The binder, an antibody Fv, covers a surface of short strands and loops on a KOW domain-containing protein from a marine sediment metagenome. A loop bearing positive charges runs through the site, with nonpolar side chains and exposed backbone on either side. All structures and outcomes here are computed predictions, and none comes from an assay.

Target sequence: MTDNEKMTKILGDIMTIIDHKCLQTIQSAARNRRNEVAQVETATWRIDDEVQLLPEHQYRKPHGAIGKVQKINKVKIVVDFGNGMIYTVPKTMLTRIS

Starting design: VH: QVQLQQSGAELVRPGTSVKVSCKASGYSITRSAMEWIKQRPGQGLEWIGVIVPAFDKTNYNEKFRVKATLTADKSSSTAYMQLSSLTSDDSAVYFCARNKFDYWGQGTLVTVSA VL: DIVMTQAAPSVPVTPGESVSISCRSSKSLDEPDDGPELFWFLQRPGQSPQVLIYRASNRASGVPDRFSGSGSGTAFTLRISRVEAEDVGVYYCMQNYDASLTFGSGTRLEIK

Folding the sequences together gives this model.
Amino acid sequence: MTDNEKMTKILGDIMTIIDHKCLQTIQSAARNRRNEVAQVETATWRIDDEVQLLPEHQYRKPHGAIGKVQKINKVKIVVDFGNGMIYTVPKTMLTRIS
Amino acid sequence: QVQLQQSGAELVRPGTSVKVSCKASGYSITRSAMEWIKQRPGQGLEWIGVIVPAFDKTNYNEKFRVKATLTADKSSSTAYMQLSSLTSDDSAVYFCARNKFDYWGQGTLVTVSA
Amino acid sequence: DIVMTQAAPSVPVTPGESVSISCRSSKSLDEPDDGPELFWFLQRPGQSPQVLIYRASNRASGVPDRFSGSGSGTAFTLRISRVEAEDVGVYYCMQNYDASLTFGSGTRLEIK
């Protein structure tokens, strides 16, 4: 069963829920799972891997820029975008290019 | 190396539109985002907005949301800013800059004259 | 929007001496991981702005070490030691903390 097929089934069930506490629990579970997936995905990342910063309208970072992994921390990654412009960004805000 | 080359000066009438280009060489615009900045004569710098071409995403200073439209052509590595319904207040030099601010275009003078 | 204030519109300096340029923000720019999100730019006459300092104290590549930045919270300073003729221009601070970025009004450095 693909992730899209799983999503369709889950969304169908979510639409039947009216309890606010249950909906809040689902929100937290999805957020936590996204963080876990990012932890697993970034576990294979190495210094100097090329990564791209995903768009985020709430934060002023070099969104859309490609940089190189300089350090991998527990929740965040230090990325060098060139010429000493180094930023620390959440693992969930990066995608590996190479 | 990295260069941002903007289109030439524009002399235009009120109520018309103008489109300024910013061509990136030495890198593809899909590897970064592009900021646009306004500078009126003898005045300071004012942020217009940003475009992130790889994700087709834009964000505008509220002051410019209706005035400016940011677009990009990924194949030519060129960013564009269109200004609409021009008035004398739009007379300024307009800069593009890579969102790390490490490279700036040379500026494009737009003069709105009756 | 975060208001950036450069109280001095101009600062005269004698070549070879040092000068400080101040900038204040209406809100703290402190970012726990990356330091204060405050940039300094120089715009020389007839030229585009160039970045001098990012995150309050980090010199951009190729910027001489006579330029230094300091500060945190809402108060920031750019110091230029041994001022040279090429340092003439307008210095802008800019906050990069909020999604909607804003500049100070600029401080013109003049050789007397």
């Amino acid at each position: 069963m693909t992730d899209n097929e799983k999503m369709t089934k889950i969304l169908g069930d979510i639409m039947t829920i009216i309890d606010h506490k249950c909906l809040q629990t689902i929100q937290s579970a999805a957020r936590n799972r996204r963080n876990e997936v990012a932890q697993v995905e970034t576990a294979t990342w190495r210094i100097d891997d090329e990564v791209q910063l995903l768009p985020e309208h709430q934060y002023r970072k070099p969104h859309g820029a490609i940089g190189k992994v300089q350090k991998i921390n527990k929740v965040k990654i230090v990325v060098d975008f060139g010429n000493g412009m180094i930023y620390t960004v959440p693992k969930t805000m990066l995608t590996r290019i190479s | 190396q990295v260069q941002l080359q903007q289109s030439g000066a524009e002399l235009v009438r009120p109520g018309t539109s103008v489109k300024v280009s910013c061509k990136a060489s030495g890198y593809s615009i899909t590897r970064s985002a592009m900021e646009w900045i306004k500078q009126r004569p003898g005045q300071g710098l004012e942020w217009i907005g940003v475009i992130v071409p790889a994700f087709d995403k834009t964000n505008y200073n509220e002051k410019f949301r209706v005035k400016a439209t940011l677009t990009a052509d990924k194949s030519s590595s060129t960013a564009y800013m269109q200004l609409s319904s021009l008035t004398s207040d739009d007379s300024a030099v307009y800069f593009c800059a890579r969102n790390k601010f490490d490279y700036w275009g040379q500026g494009t003078l737009v003069t709105v004259s009756a | 929007d975060i208001v950036m204030t450069q109280a001095a519109p101009s600062v005269p300096v004698t070549p070879g001496e040092s000068v400080s340029i101040s900038c204040r923000s209406s809100k703290s720019l402190d970012e726990p991981d990356d330091g204060p999100e405050l940039f300094w730019f120089l715009q020389r006459p007839g030229q585009s702005p160039q970045v001098l300092i990012y995150r309050a104290s980090n010199r951009a590549s190729g910027v001489p070490d006579r330029f230094s930045g300091s500060g945190s919270g809402t108060a920031f300073t750019l110091r230029i030691s041994r001022v040279e003729a090429e340092d003439v221009g307008v210095y802008y601070c800019m906050q990069n903390y909020d999604a909607s970025l804003t500049f100070g009004s600029g401080t013109r450095l003049e050789i007397k």

Numbering is sequential along each chain and follows no antibody scheme. Each variant is built on the running best and compared with it.

## Variant 1: H1 and L2

With heavy-chain R31N and light-chain S61V, predicted affinity is about the same. Asparagine gives up the salt bridge to target E50 but keeps the packing and backbone hydrogen bond with target I66, suggesting the charge is dispensable. Valine rests against target N83, as serine does. The starting design remains the running best.

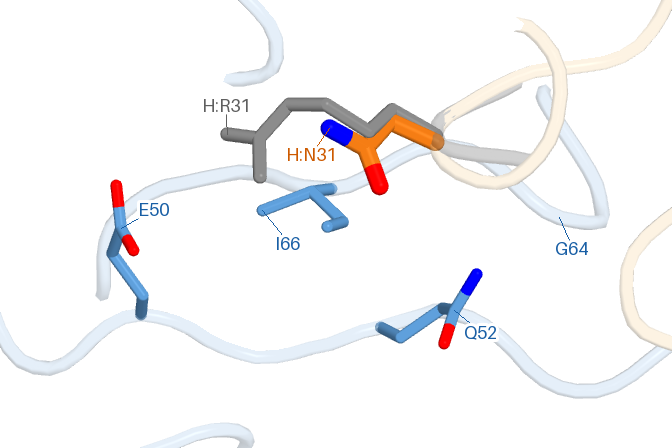
Heavy-chain R31N near target E50, Q52, G64 and I66, with the old side chain gray, the new one orange and target residues blue. Dashes in these pictures mark polar contacts in a single prediction; the description keeps to bonds found in a majority of the models.

## Variant 2: H3 and L2

Heavy-chain Y103L and light-chain R55N are predicted to diminish binding. The tyrosine only grazes target N83, whereas the arginine hydrogen-bonds to the backbone of target I86 and lies against Y87. The shorter asparagine may not reach that far, but the variant yields no reliable pose to check. Neither replacement is kept.

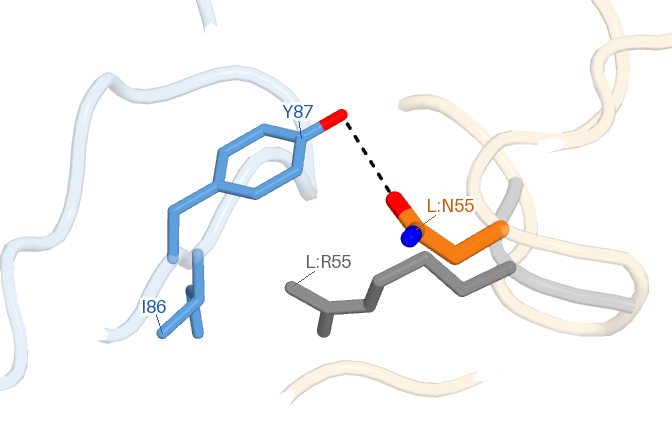
Light-chain R55N beside target I86 and Y87.

## Variant 3: H1 and H2

Computed binding goes up with heavy-chain R31H and V52I. Histidine keeps both contacts with target I66, without the E50 salt bridge. Isoleucine still meets target H63, and its extra carbon may improve the fit. Light-chain E31 and P32 also gain packing against target Y59. The contacts do not single out a cause, and both replacements enter the running best.

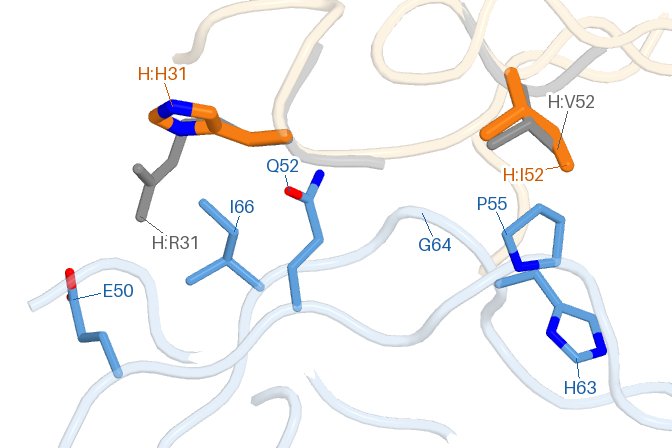
Heavy-chain R31H and V52I with target E50, H63, G64 and I66.

## Variant 4: H3 and L3

Heavy-chain N99D and D102A, with light-chain Y97G and D98Y, make predicted affinity fall sharply. No dependable pose emerges. In the running best, heavy-chain N99 sits against target P62 and hydrogen-bonds to the H63 backbone, a spot where a charge may be costly. Glycine removes the light-chain ring that covers target Y59. The two original aspartates hardly reach the target. The set is dropped.

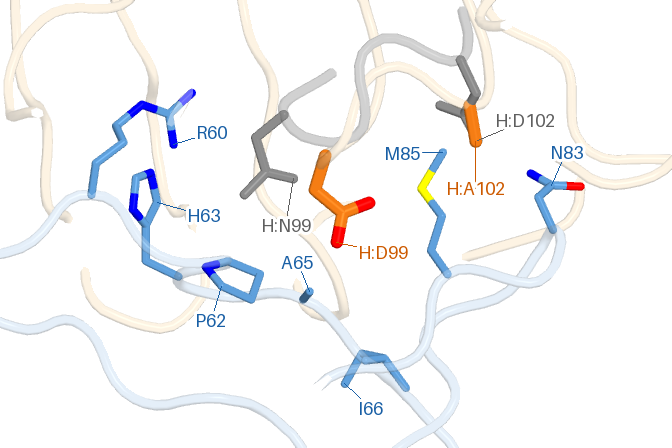
Heavy-chain N99D and D102A around target P62, H63 and N83.

## Variant 5: H2 and light-chain framework

Predicted affinity is much lower with heavy-chain F55L and light-chain Y54W. The phenylalanine spans target Q52, L54, P55 and G64, which leucine may cover less well. The tyrosine lies on target M85, where tryptophan may be too bulky. Without a credible pose these remain guesses, and the running best stands.

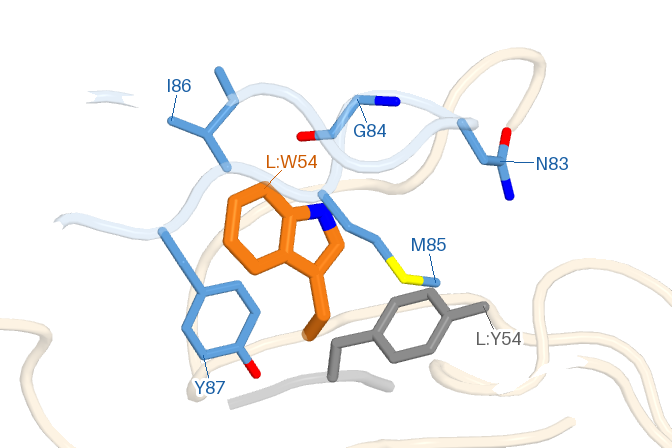
Light-chain Y54W beside target G84, M85 and I86.

## Variant 6: L1 and L3

Light-chain E31K and L101F are predicted to be severely damaging. The glutamate touches target Y59 and forms a salt bridge with K61, so lysine probably turns attraction into repulsion. The leucine rests on target R60, where a rigid ring may fit poorly. The complex cannot be modelled confidently, and both are discarded.

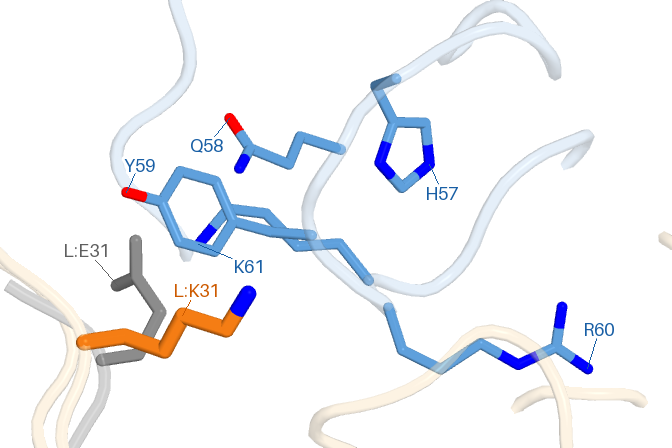
Light-chain E31K facing target Y59, R60 and K61.

## Variant 7: H1 and the light-chain loops

With heavy-chain S32H and light-chain E31R, R55Q and L101N, computed binding goes down steeply. The new arginine puts a positive charge near target R60. The pose shifts, breaking the salt bridges from heavy-chain E35 to target R60 and from light-chain D34 to target K61. Histidine and glutamine preserve their predecessors' contacts, and asparagine trades packing on target R60 for a hydrogen bond to K61. Charge reversal is the likeliest cause, though it is not isolated. Nothing carries forward.

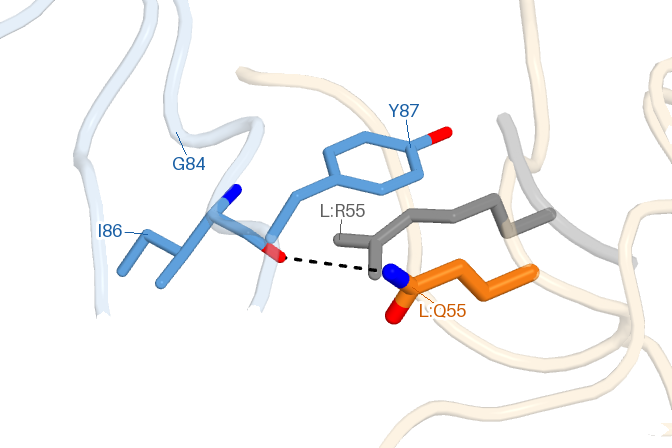
Light-chain R55Q near target G84, I86 and Y87.

## Variant 8: H2 and H3

Heavy-chain V50Y, K57H and N99I are predicted to boost binding. Tyrosine packs against target R60, which valine scarcely reaches, and aromatic rings make good partners for arginine. Histidine keeps the contact with target P55. Isoleucine loses the hydrogen bond to the target H63 backbone but lies against both P62 and H63, so nonpolar contact appears able to replace it. All three join the running best.

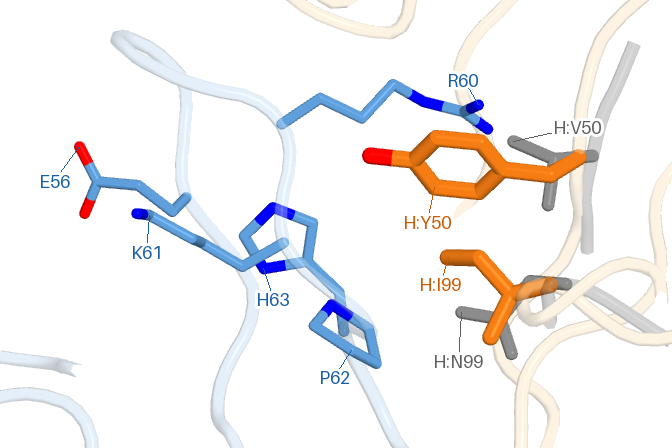
Heavy-chain N99I and V50Y along target R60, P62 and H63.

## Variant 9: H1 and light-chain framework

Predicted affinity falls with heavy-chain E35S and light-chain Y54V. Serine loses the salt bridge to target R60 and finds no lasting contact. Valine still touches target G84 and M85 but lacks the tyrosine's hydrogen bonds to their backbone. Heavy-chain Y50 and light-chain Y97 also lose their hold on the target's Y59–R60 segment. New hydrogen bonds elsewhere apparently do not compensate, and the pair is set aside.

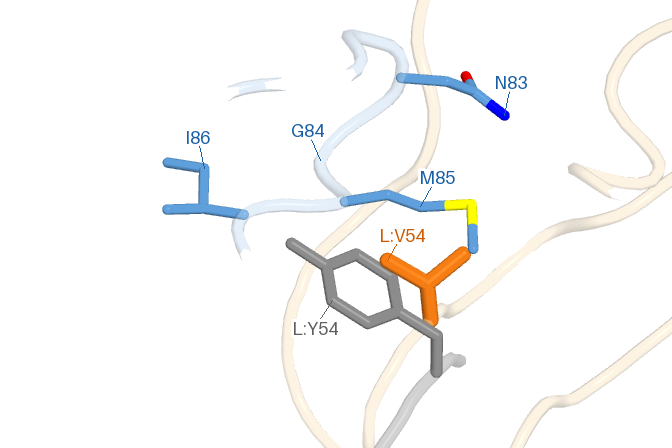
Light-chain Y54V against target G84 and M85.

## Variant 10: L1 and L2

For light-chain E31R and R55P, predicted affinity is lower. Arginine still touches target Y59, but the salt bridge with K61 becomes a meeting of like charges. Proline loses the hydrogen bond to the target I86 backbone and only brushes Y87. Light-chain D33 and D34 also lose contacts with target K76 and T88, respectively. Either replacement could be responsible, and neither is retained.

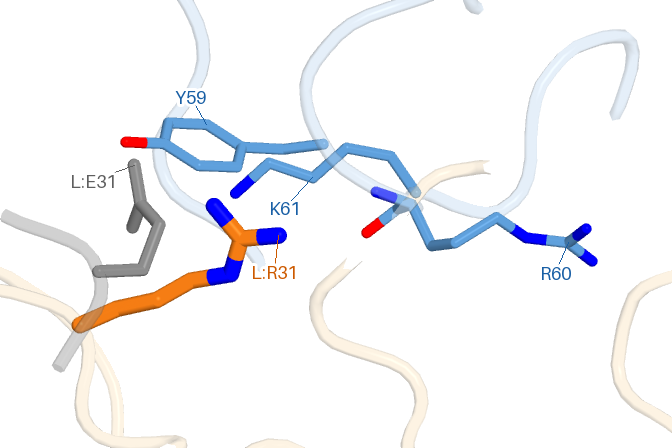
Light-chain E31R near target Y59, R60 and K61.

## Variant 11: H2 and L1

Heavy-chain I52F with light-chain D34E and E37D is predicted to diminish binding greatly. Light-chain D34 pairs with target K61 and hydrogen-bonds to both the backbone and side chain of T88, while light-chain E37 hydrogen-bonds to target Y87. The swaps preserve charge but alter reach, which may upset this network. Phenylalanine may also crowd target P55 and H63. No trustworthy pose separates these explanations, and the running best is unchanged.

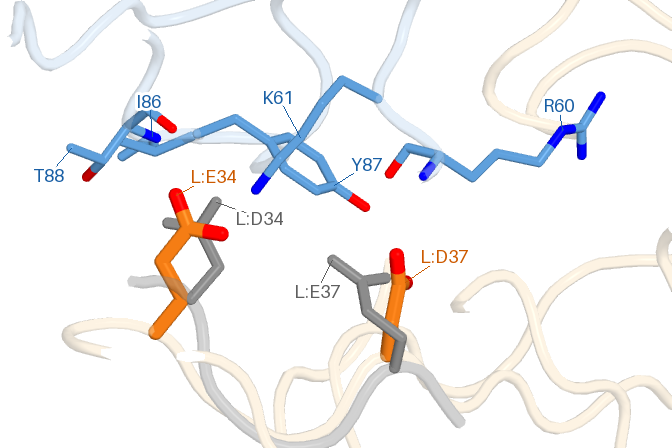
Light-chain D34E and E37D, laid onto the earlier design's pose, near target K61, Y87 and T88.

## Variant 12: H2, H3 and L3

Predicted affinity rises with heavy-chain F55W, K100I and F101W plus light-chain D98L. The larger ring at heavy-chain 55 adds target L53 to its contacts with Q52, L54 and P55. Isoleucine gives up lysine's packing and backbone hydrogen bond at target F81, settling against P62 and M85. Leucine gains target Y59, whereas heavy-chain W101 makes no stable contact. Broader nonpolar coverage plausibly explains the gain, and all four carry forward.

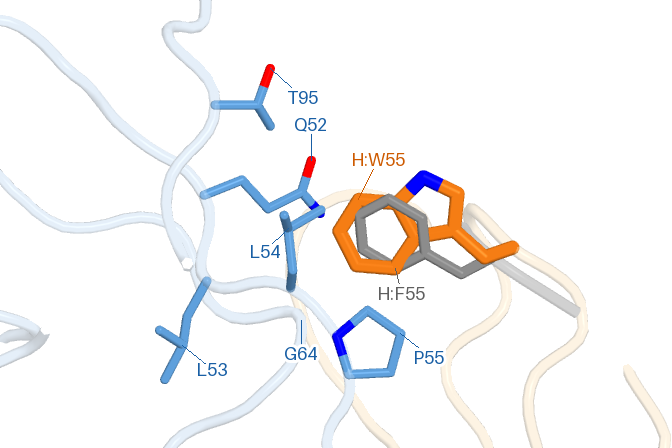
Heavy-chain F55W over target Q52, L53, L54 and P55.

## Variant 13: H1, H3, L2 and L3

Heavy-chain E35R and I99P, together with light-chain S61L and A99Y, send computed binding far down. The pose is too uncertain to read. Arginine would face target R60 in place of an acidic partner, and proline could distort the loop that meets target P62 and H63. The light-chain serine and alanine bind through their backbones, to target N83 and to Q58 and R60 respectively, so there may be little room for bulk. None is kept.

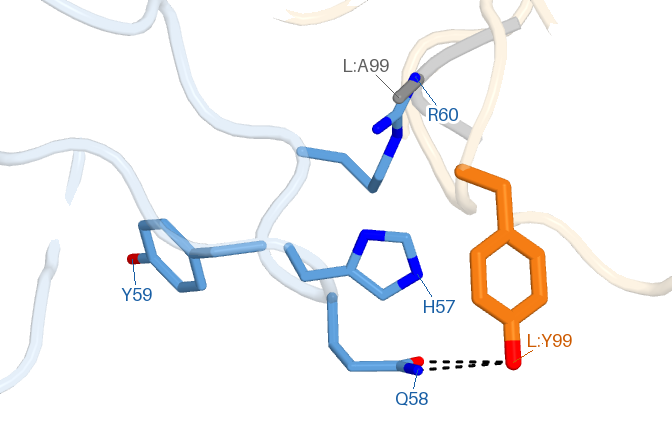
Light-chain A99Y beside target Q58, Y59 and R60.

## Variant 14: H2, light-chain framework and L3

The combination of heavy-chain A54W with light-chain Y54R and Y97N is predicted to be highly damaging. It removes one ring from target G84 and M85 and another from target Y59, while adding bulk where alanine just skims target Q52. Lost aromatic packing may contribute, but there is no convincing pose to confirm it. The running best holds.

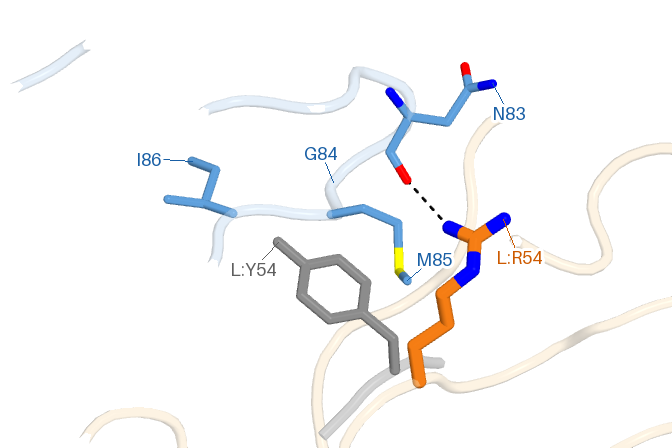
Light-chain Y54R near target N83, G84 and M85.

## Variant 15: H1, H2 and L3

Predicted affinity is far lower with heavy-chain H31R, A33F and W55F and light-chain L98D. Three of these restore starting residues, presumably surrendering the added packing on target L53 and Y59. The new one, A33F, puts a large ring where alanine lightly touches target H63 and G64. A clash is plausible but unconfirmed, as no reliable pose results. The variant is dropped.

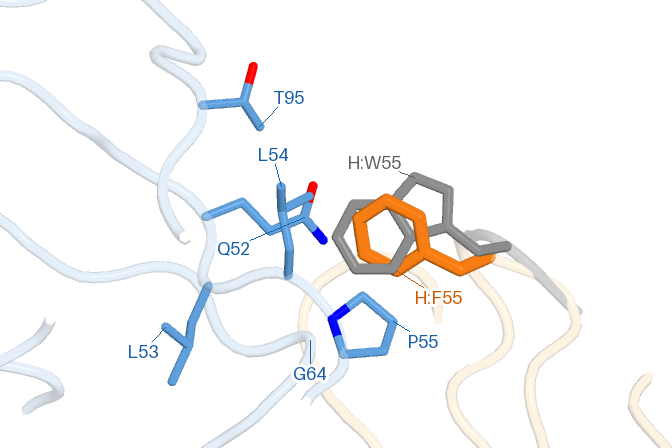
Heavy-chain W55F over target Q52, L53, L54 and P55.

## Variant 16: H1, H3 and L3

Computed binding goes down with heavy-chain S32G and I100F and light-chain Y97Q. Glycine and glutamine keep their backbone hydrogen bonds to target G64 and R60, but glutamine no longer covers Y59. Phenylalanine stays on target M85 and exchanges P62 for A65 and F81. Despite gains elsewhere, heavy-chain H31 loses its backbone bond to target I66 and light-chain E31 its salt bridge to target K61, suggesting a less favorable seating. These replacements are left behind.

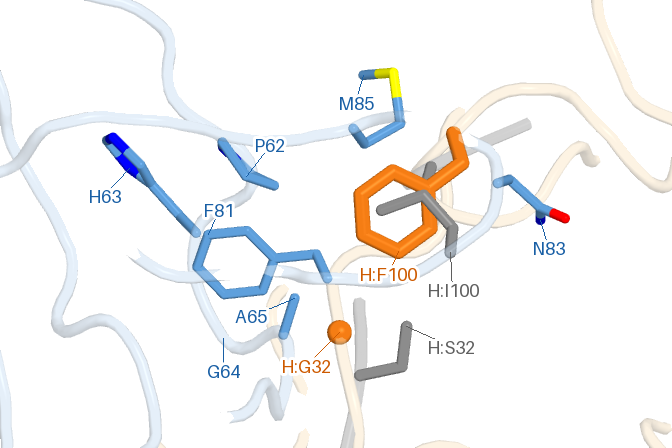
Heavy-chain I100F and S32G among target P62, G64, A65, F81 and M85.

## Variant 17: H1 and H3

Heavy-chain E35Q and I100L are predicted to be tolerated, with little change in binding. Glutamine replaces the salt bridge to target R60 with a hydrogen bond, so a neutral partner of similar length may suffice. Leucine keeps target P62 and M85 and adds F81, while heavy-chain W55 and I99 lose contact with target L53 and H63, respectively. The running best stays as it is.

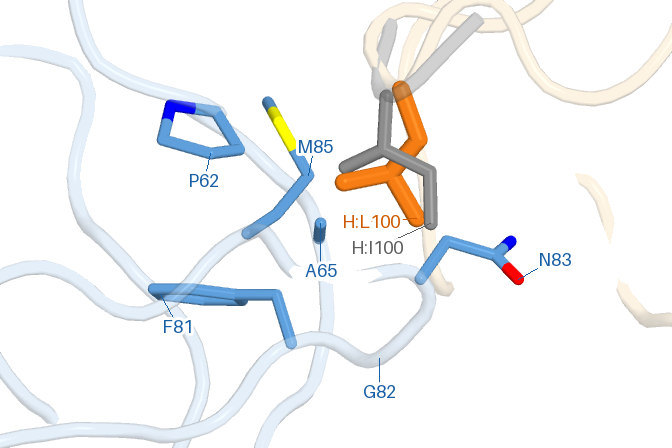
Heavy-chain I100L near target P62, F81 and M85.

## The overall best and what the target favors

Variant 12 is the overall best, with much higher predicted affinity than the start and an interface modelled with moderate confidence. It carries heavy-chain R31H, V50Y, V52I, F55W, K57H, N99I, K100I and F101W, and light-chain D98L.

Final design: VH: QVQLQQSGAELVRPGTSVKVSCKASGYSITHSAMEWIKQRPGQGLEWIGYIIPAWDHTNYNEKFRVKATLTADKSSSTAYMQLSSLTSDDSAVYFCARIIWDYWGQGTLVTVSA VL: DIVMTQAAPSVPVTPGESVSISCRSSKSLDEPDDGPELFWFLQRPGQSPQVLIYRASNRASGVPDRFSGSGSGTAFTLRISRVEAEDVGVYYCMQNYLASLTFGSGTRLEIK

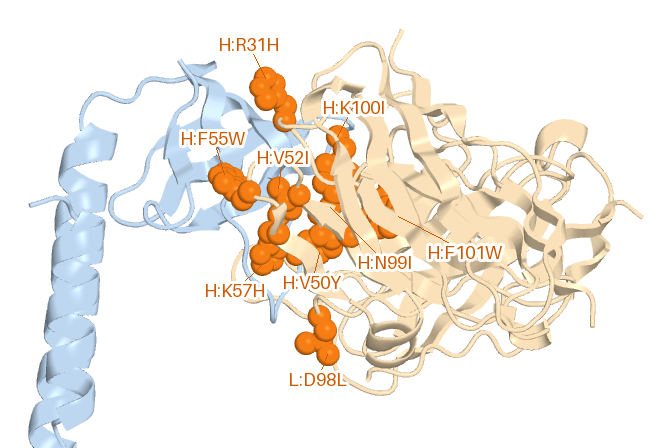
The whole final complex, with the target pale blue, the binder pale orange and side chains that differ from the start as orange spheres.

Because replacements come in groups, the preferences at single positions are inferences. The predictions favor nonpolar coverage around the target's basic loop: a large aromatic at heavy-chain 55 over target Q52–P55, and aliphatic side chains at heavy-chain 52, 99 and 100 against target P62, H63 and M85. They also favor tyrosine at heavy-chain 50 on target R60, at light-chain 54 on target G84 and M85, and at light-chain 97 on target Y59, alongside light-chain L98.

The favored polar partners are glutamate or glutamine at heavy-chain 35 for target R60, and the acidic light-chain E31, D33, D34 and E37 for target K61, K76, Y87 and T88. Light-chain R55 reaches the target I86 backbone, and heavy-chain 30–32 hold target Q52, G64 and I66 through backbone hydrogen bonds, with no apparent need for a salt bridge to E50.

The predictions argue against positive charges facing target R60 and K61, and against removing the light-chain rings that cover target Y59 and M85. More tentatively, they disfavor changing the length of light-chain D34 and E37 or adding bulk at heavy-chain A33 and light-chain A99.